Target, the beta region of class I fumarate hydratase: MATHYMGSPVDNAIIEKLHVGDKVIINGVVYTARDAAHKRLINSIQKKEKPPFDLKGQIIYYTGPCPAPPDKIIGSAGPTTSGRMDPFTPTMIENGIKVLIGKGKRDNSVVKAIKKHNAVYLATIGGAGAYLAKKIASVQLIAYPELGPEAIYRLELINFPCFVAIDSKGNNIYNKF

Starting antibody Fv: VH: QVQLVQSGAEVKKPGESVKVSCKASGYTVTNKDAHWVRQAPGQGLEWMGWIEINSGNIQYNEKFKGRVTITADKSTSTAYMELSSLRSEDTAVYYCARLLGNRMYWGQGTTVTVSS VL: DIQMTQSPSSLSASVGDRVTITCKASQNVRNALAWYQQKPGKAPKLLISSGYYLQSGVPSRFSGSGSGTDFTLTISSLQPEDFATYFCQQYYSIRLTFGQGTKVEIK

Folding the sequences together gives this model.
């Protein structure tokens, strides 16, 4: 097991070094998106409209951050179940997303897209939302404000811990073969 | 401590362009961004745009689209704002600003005067 | 974009007066609201972040309250150095917007 450090934009060189089970520490910008935000992004892509941010080399974190209490930047920021984004994920990867952060299994179509396009799926601790929130230095709304917590937010992460769940070779930690 | 240092004051004629720089120091986290805001004499503050220095992601205020170009040099943590086809109403103080945590940090401002 | 509307646009007050300035956002900005003081020829000086959080070195006569769409800056006992223009600013969105400002003048 190795430890790697990365930030966005992510290039192919770092992705190719990642193996299932490796630890990844993220420092830098990620964008949040859940189900509703993905529907909006996919609709923009299908209509050949410019998305609200350039997807190339970016990191998507599957979370809807909770409203912050008055003395904090952000409330709880743990991931939602990644499988809910499976219908959208191949298209997102095809359009330049390199890193996906969530929890739980992914459909084979996602594994195939990861392998084809040299991407990676990282998992975090799902029950540690308050801990993960401490690793977020800033939060700003980017797009789809009507979606509330499911809007697209730009997060700046500081020492945010993940592990490789699906690597760019298609190895998958959830498989028991 | 975070410091944002801007380039010096400029005097320009109508039709010319101006390019203002903003260099950050005292901040060691790699993913930097910058906002550009201006204030004409006796007027309020007006957001012009934003850039994510490491990726080049940009958002503009549509009011300035076509005349403003925001760029960055990630190796020096420097953001730039260029305003073309200057008019007398572009006379203003131009600020760069960055949000870190819950606090906005501002550069010292760059006065741009456009006169014949 | 999120519109920020300040009230009043100007006011006249005497030293020792209680001054209240309000700021209304066109949509919910949670607590991502800052108050600034600005004197001529100077960059804005941050007074309050997160709607209520007083910045280090800012006198305790300044206070902020509110959340969501309605915010208030209060100066409990106005001092000679407080005659300035005051702005609210939301930073909930990457697309920053500012109140038009409130000029506080000597009566």
């Amino acid at each position: 097991m190795a430890t790697h450090y990365m930030g966005s934009p992510v290039d192919n060189a770092i992705i190719e070094k990642l193996h299932v089970g490796d630890k990844v520490i993220i420092n830098g910008v990620v964008y949040t998106a859940r189900d509703a935000a993905h529907k909006r992004l996919i609709n923009s892509i299908q209509k050949k409209e410019k998305p609200p941010f350039d997807l190339k080399g970016q990191i998507i974190y599957y979370t809807g951050p909770c409203p912050a209490p008055p003395d904090k930047i952000i409330g709880s920021a743990g991931p939602t179940t990644s499988g809910r984004m499976d219908p959208f994920t191949p298209t997102m990867i095809e359009n330049g997303i390199k890193v996906l952060i969530g929890k739980g299994k992914r459909d084979n179509s996602v594994v195939k897209a990861i392998k084809k396009h040299n991407a990676v799926y990282l998992a975090t601790i799902g029950g540690a939302g308050a801990y993960l929130a401490k690793k977020i230095a800033s939060v700003q709304l980017i797009a789809y404000p009507e979606l509330g917590p499911e809007a697209i937010y730009r997060l700046e992460l500081i020492n945010f811990p993940c592990f490789v769940a699906i690597d760019s070779k298609g190895n998958n930690i959830y498989n028991k073969f | 401590q975070v410091q944002l240092v801007q380039s010096g004051a400029e005097v320009k004629k109508p039709g010319e362009s101006v390019k203002v720089s903003c260099k950050a120091s005292g901040y060691t986290v790699t993913n930097k961004d910058a906002h550009w805001v201006r204030q004409a004499p006796g007027q309020g503050l007006e957001w012009m745009g934003w850039i994510e220095i490491n990726s080049g992601n940009i958002q503009y205020n549509e009011k300035f689209k076509g005349r403003v170009t925001i760029t960055a040099d990630k190796s020096t943590s420097t953001a730039y704002m260029e305003l073309s086809s200057l008019r007398s109403e572009d006379t203003a103080v131009y600020y760069c600003a960055r949000l870190l945590g819950n606090r906005m940090y501002w550069g010292q401002g760059t006065t741009v005067t456009v006169s014949s | 974009d999120i519109q920020m509307t300040q009230s009043p646009s100007s006011l006249s007050a005497s030293v020792g007066d209680r001054v209240t300035i309000t700021c209304k956002a066109s949509q919910n900005v949670r607590n991502a609201l800052a108050w600034y003081q600005q004197k001529p020829g100077k960059a804005p000086k941050l007074l309050i972040s997160s709607g209520y959080y007083l910045q280090s070195g800012v006198p305790s006569r300044f206070s902020g309250s509110g959340s969501g769409t309605d915010f208030t800056l209060t100066i409990s006992s106005l001092q000679p150095e407080d005659f300035a223009t005051y702005f609210c600013q939301q930073y909930y969105s990457i697309r920053l917007t500012f109140g038009q400002g409130t000029k506080v003048e000597i009566k």

The site centered on target strand residues Q140 to I142, Y153 and R154, flanked by V29, Y31 and a proline-rich loop around P70. VH surrounded R154, while VL CDR3 lay against L141. Numbering is sequential along each chain, and antibody residues always carry VH or VL.

All structures and outcomes here were computed from models of the interface, not measured. Each design was built on and compared with the best so far, called the reference.

## Design 1: VL 52 and 96

VL Y52->F with VL L96->R was strongly disfavored by the calculation. The tyrosine had rested on target P70, and the leucine had grazed Q140. No reliable pose emerged, so the lost hydroxyl and added charge could not be judged separately.

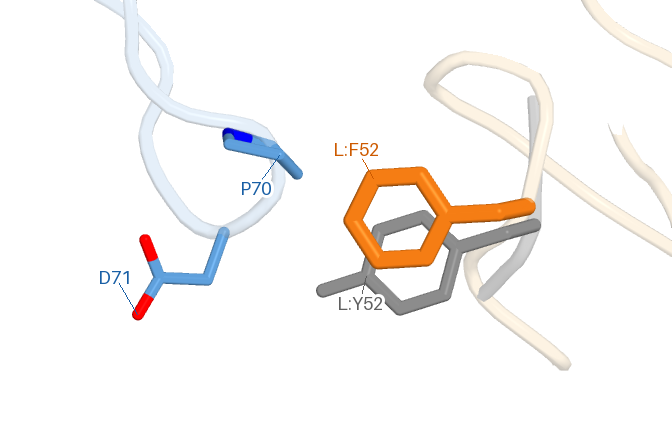
VL Y52->F overlaid on the earlier pose near target P70 and D71, with the old side chain gray, the new one orange and target residues blue. Throughout, dashed lines are the polar contacts of just the one model drawn; some don't hold up in repeat predictions, and the text doesn't count them.

## Design 2: VL 91 and 93

VL Y91->F plus VL S93->I ranked far lower. VL Y91 had only brushed target Q140, while VL S93 sat against L141. A branched side chain may have crowded that spot, but the complex was too uncertain to tell.

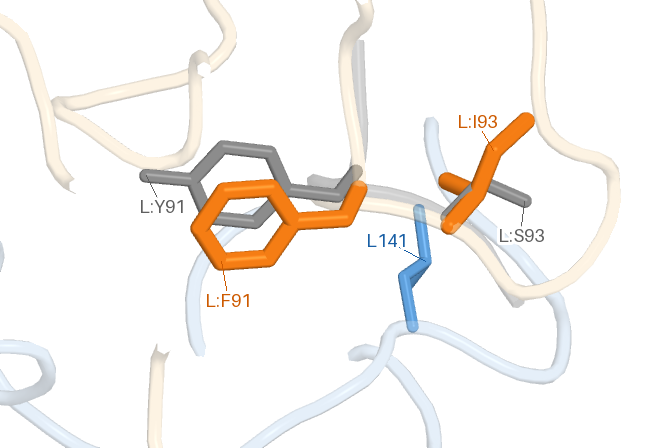
VL S93->I and VL Y91->F with target L141.

## Design 3: VL 52 and 94

Combining VL Y52->F and VL I94->V gave a large predicted loss, with no dependable pose. VL I94 had packed against target Q140 and I142 and made a backbone hydrogen bond with L141. Valine might fill that space less well, though VL Y52->F could also have been responsible.

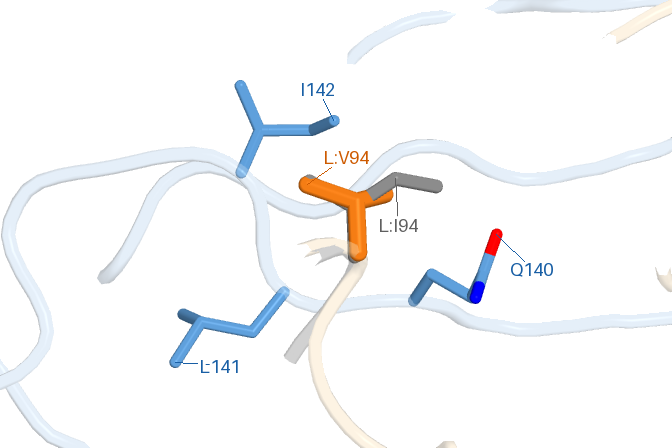
VL I94->V with target Q140, L141 and I142.

## Design 4: VL 93 and 94

VL S93->Y and VL I94->T were predicted to impair binding severely. Both original residues had contacted target L141, and the model no longer settled on a placement. Extra bulk at one position or lost hydrophobic surface at the other could have disturbed the backbone pairing.

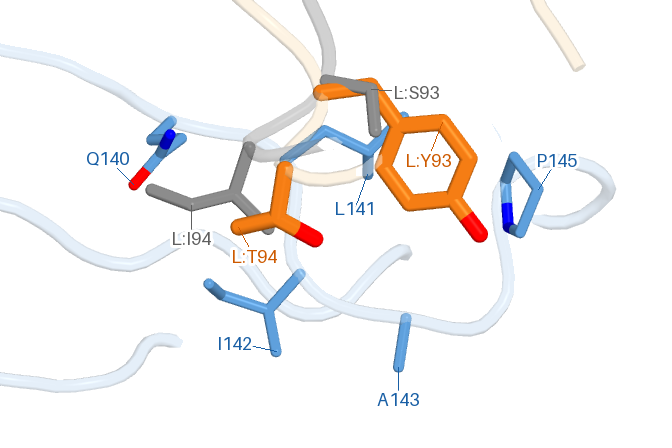
VL I94->T and VL S93->Y near target Q140 to A143.

## Design 5: VH 31 and VL 30

VH N31->F with VL R30->K left the ranking essentially unchanged. Neither residue at VH 31 engaged the target consistently, and lysine only skimmed target P67, where arginine had packed. VH D33 also came near the like-charged target E156. The reference stayed.

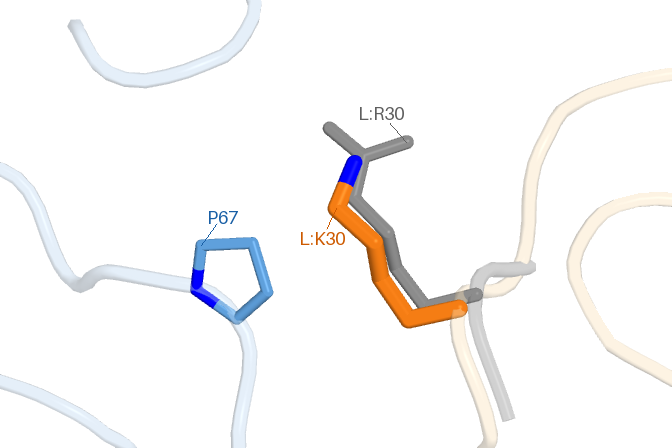
VL R30->K with target P67.

## Design 6: VH 52 and 55

The calculation heavily disfavored VH E52->P with VH S55->R and found no trustworthy pose. The glutamate had formed a salt bridge with target R154, hydrogen-bonded to Y31 and packed on V29. Proline could supply neither polar interaction, while arginine added bulk where serine had grazed target P9 and Q58.

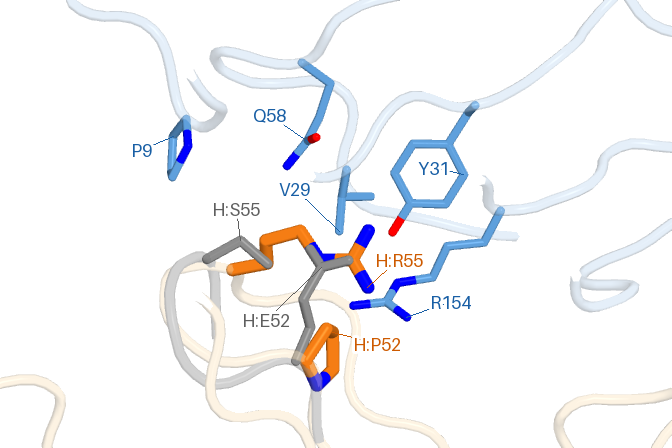
VH S55->R and VH E52->P overlaid on the earlier pose near target P9, V29, Y31, Q58 and R154.

## Design 7: VH 52 and VL 93

VH E52->V together with VL S93->V ranked far lower, again without a credible complex. Losing the carboxylate facing target R154 and Y31 was a plausible cause, but so was enlarging the serine beside L141.

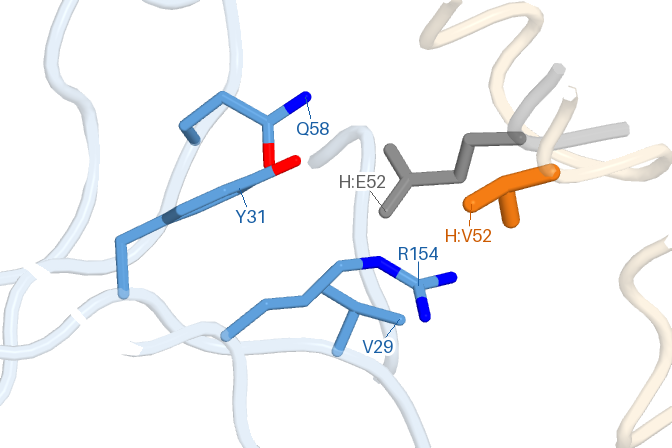
VH E52->V overlaid on the earlier pose near target V29, Y31, Q58 and R154.

## Design 8: VH 31 and 101

A large predicted loss followed VH N31->L with VH G101->P. The asparagine had no consistent partner and the glycine just reached target A137, so lost contacts explained little. Proline may have restricted the CDR3 backbone, though no reliable pose was available to check.

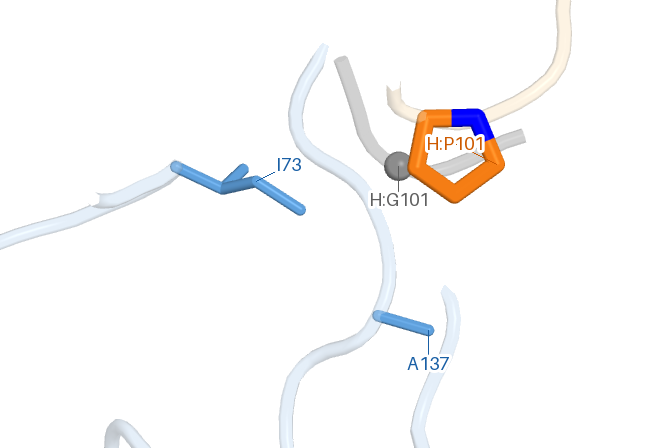
VH G101->P with target I73 and A137.

## Design 9: VH 30 and VL 52

VH T30->Y with VL Y52->S was predicted to improve binding. The new tyrosine packed against target N27, which threonine had not steadily reached, while serine gave up the P70 contact. A ring at VL 52 was evidently dispensable here, although neither mutation could be credited alone. This became the reference.

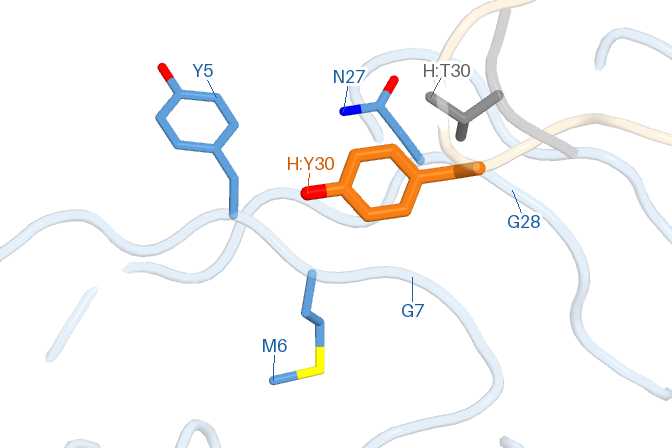
VH T30->Y near target N27, G28 and Y5 to G7.

## Design 10: VH 33 and 99

VH D33->E plus VH L99->F was strongly disfavored. The aspartate had paired with target R154, and the leucine had packed on Q140. Both replacements kept the general chemistry but grew larger, suggesting limited room, though the pose was too uncertain to confirm it.

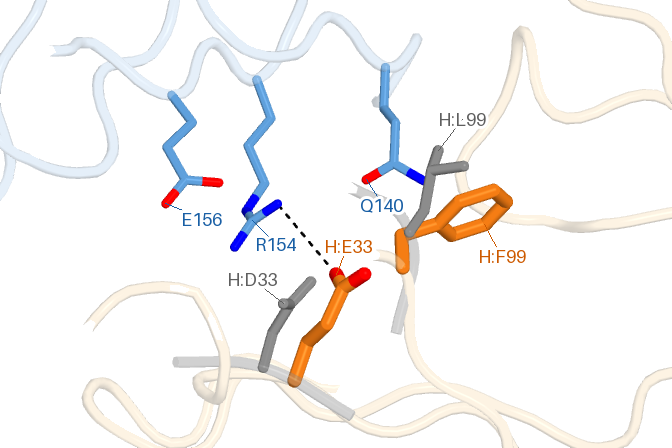
VH D33->E and VH L99->F with target Q140, R154 and E156.

## Design 11: VH 101

VH G101->R alone produced a predicted gain and was carried forward. Glycine had only skirted target I73, A137 and S138, whereas arginine packed on A137, and VH N31 now met target V29. The long side chain probably covered unused surface while leaving the backbone freer than proline would.

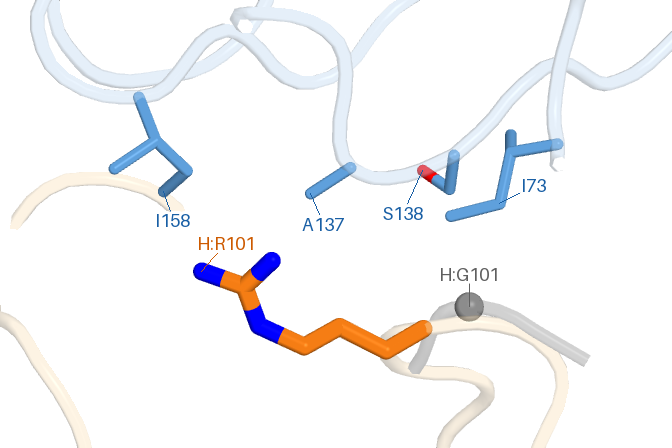
VH G101->R with target I73, A137, S138 and I158.

## Design 12: VL 50

VL S50->N ranked about level with the reference and was not kept. Serine had scarcely reached target P70, while asparagine packed there and hydrogen-bonded to the P69 and P70 backbone. VL Y53 also met target D71. However, VL N31 lost its bond to P70 and VH N57 its packing on F53, so the changes apparently canceled.

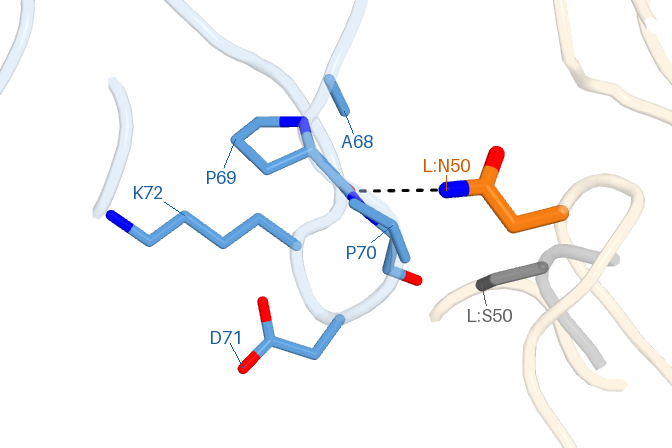
VL S50->N beside target A68 to K72.

## Design 13: VL 53 and 92

VL Y53->T with VL Y92->R was favored by the calculation and became the reference. Neither residue at VL 53 made lasting contact. At VL 92, arginine gave up tyrosine's packing on target L141 and Y153 and its hydrogen bond to Y153. It kept the L141 backbone pairing and bonded to the I73 backbone, a natural partner for its hydrogen-bond donors.

Elsewhere, VH N54 met target P9, VH R101 bonded to E156 through its backbone, and VL N31 traded bonds to P69 and P70 for one to D71. Neither mutation was tested alone.

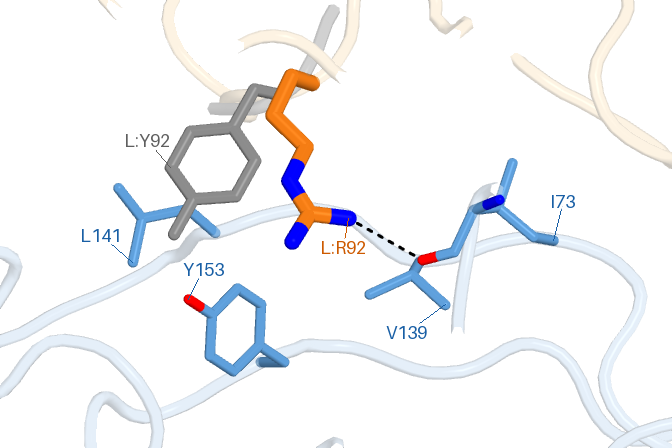
VL Y92->R with target I73, V139, L141 and Y153.

## Design 14: VH 31 and VL 92

VH N31->K with VL R92->E ranked lower. Lysine lost the packing on target V29. Glutamate kept the L141 pairing and bonded to Y153, but could not donate a hydrogen bond to I73. VH Y30 also lost target N27, and VH R101 lost E156 and I158. New contacts from VH N102, VL R30 and VL N31 to the proline-rich loop apparently did not compensate.

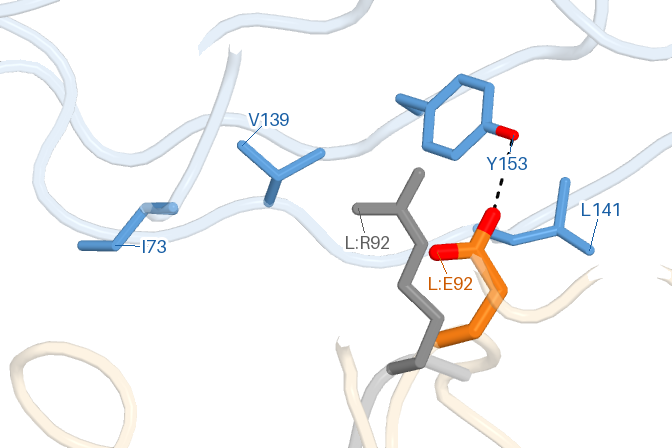
VL R92->E with target I73, V139, L141 and Y153.

## Design 15: VH 50 and VL 94

VH W50->D with VL I94->S was predicted to impair binding sharply, leaving no convincing pose. Tryptophan had packed on target I142 and R154, and isoleucine on Q140 and I142. Small polar replacements probably left that patch uncovered, even with an acid offered to R154.

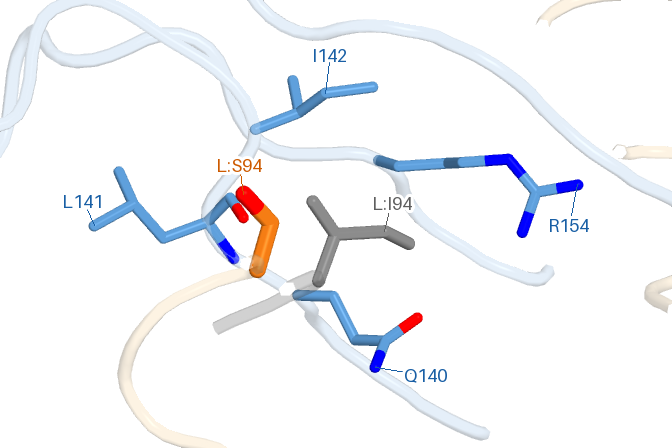
VL I94->S overlaid on the earlier pose near target Q140, L141, I142 and R154.

## What the predictions favor

Design 13 was the best overall, carrying VH T30->Y, VH G101->R, VL Y52->S, VL Y53->T and VL Y92->R. It ranked far above the start, with a moderately confident predicted interface.

Final sequence: VH: QVQLVQSGAEVKKPGESVKVSCKASGYTVYNKDAHWVRQAPGQGLEWMGWIEINSGNIQYNEKFKGRVTITADKSTSTAYMELSSLRSEDTAVYYCARLLRNRMYWGQGTTVTVSS VL: DIQMTQSPSSLSASVGDRVTITCKASQNVRNALAWYQQKPGKAPKLLISSGSTLQSGVPSRFSGSGSGTDFTLTISSLQPEDFATYFCQQYRSIRLTFGQGTKVEIK

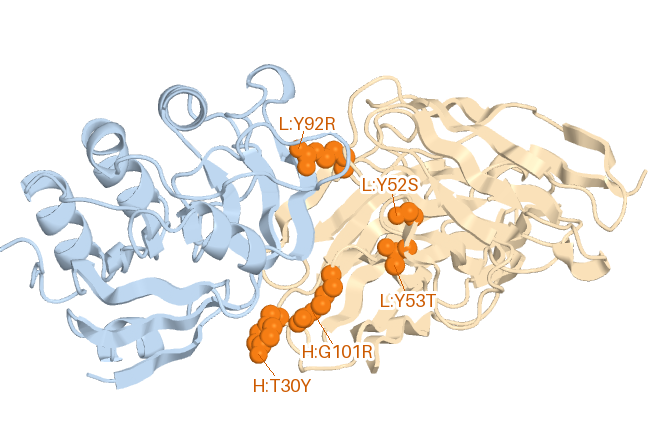
The final complex, with the target pale blue, the antibody pale orange and side chains changed from the start as orange spheres.

The predictions favored keeping the core: acidic VH D33 and VH E52 against target R154, hydrophobic VH W50, VH L99 and VL I94 over Q140 and I142, and backbone pairing of VL 92 and VL 94 with L141. Gains came around the edges, with an aromatic VH 30 on target N27, a long VH R101 near A137 and I158, and a hydrogen-bond donor at VL 92 reaching I73. Only the VH 101 gain was isolated.

The calculations argued against removing the VH 52 acid, shrinking VH 50 or VL 94, enlarging VH 33, VH 99 or VL 93, and placing proline at VH 101. Each was tested alongside another mutation, so these remain cautions rather than firm rules.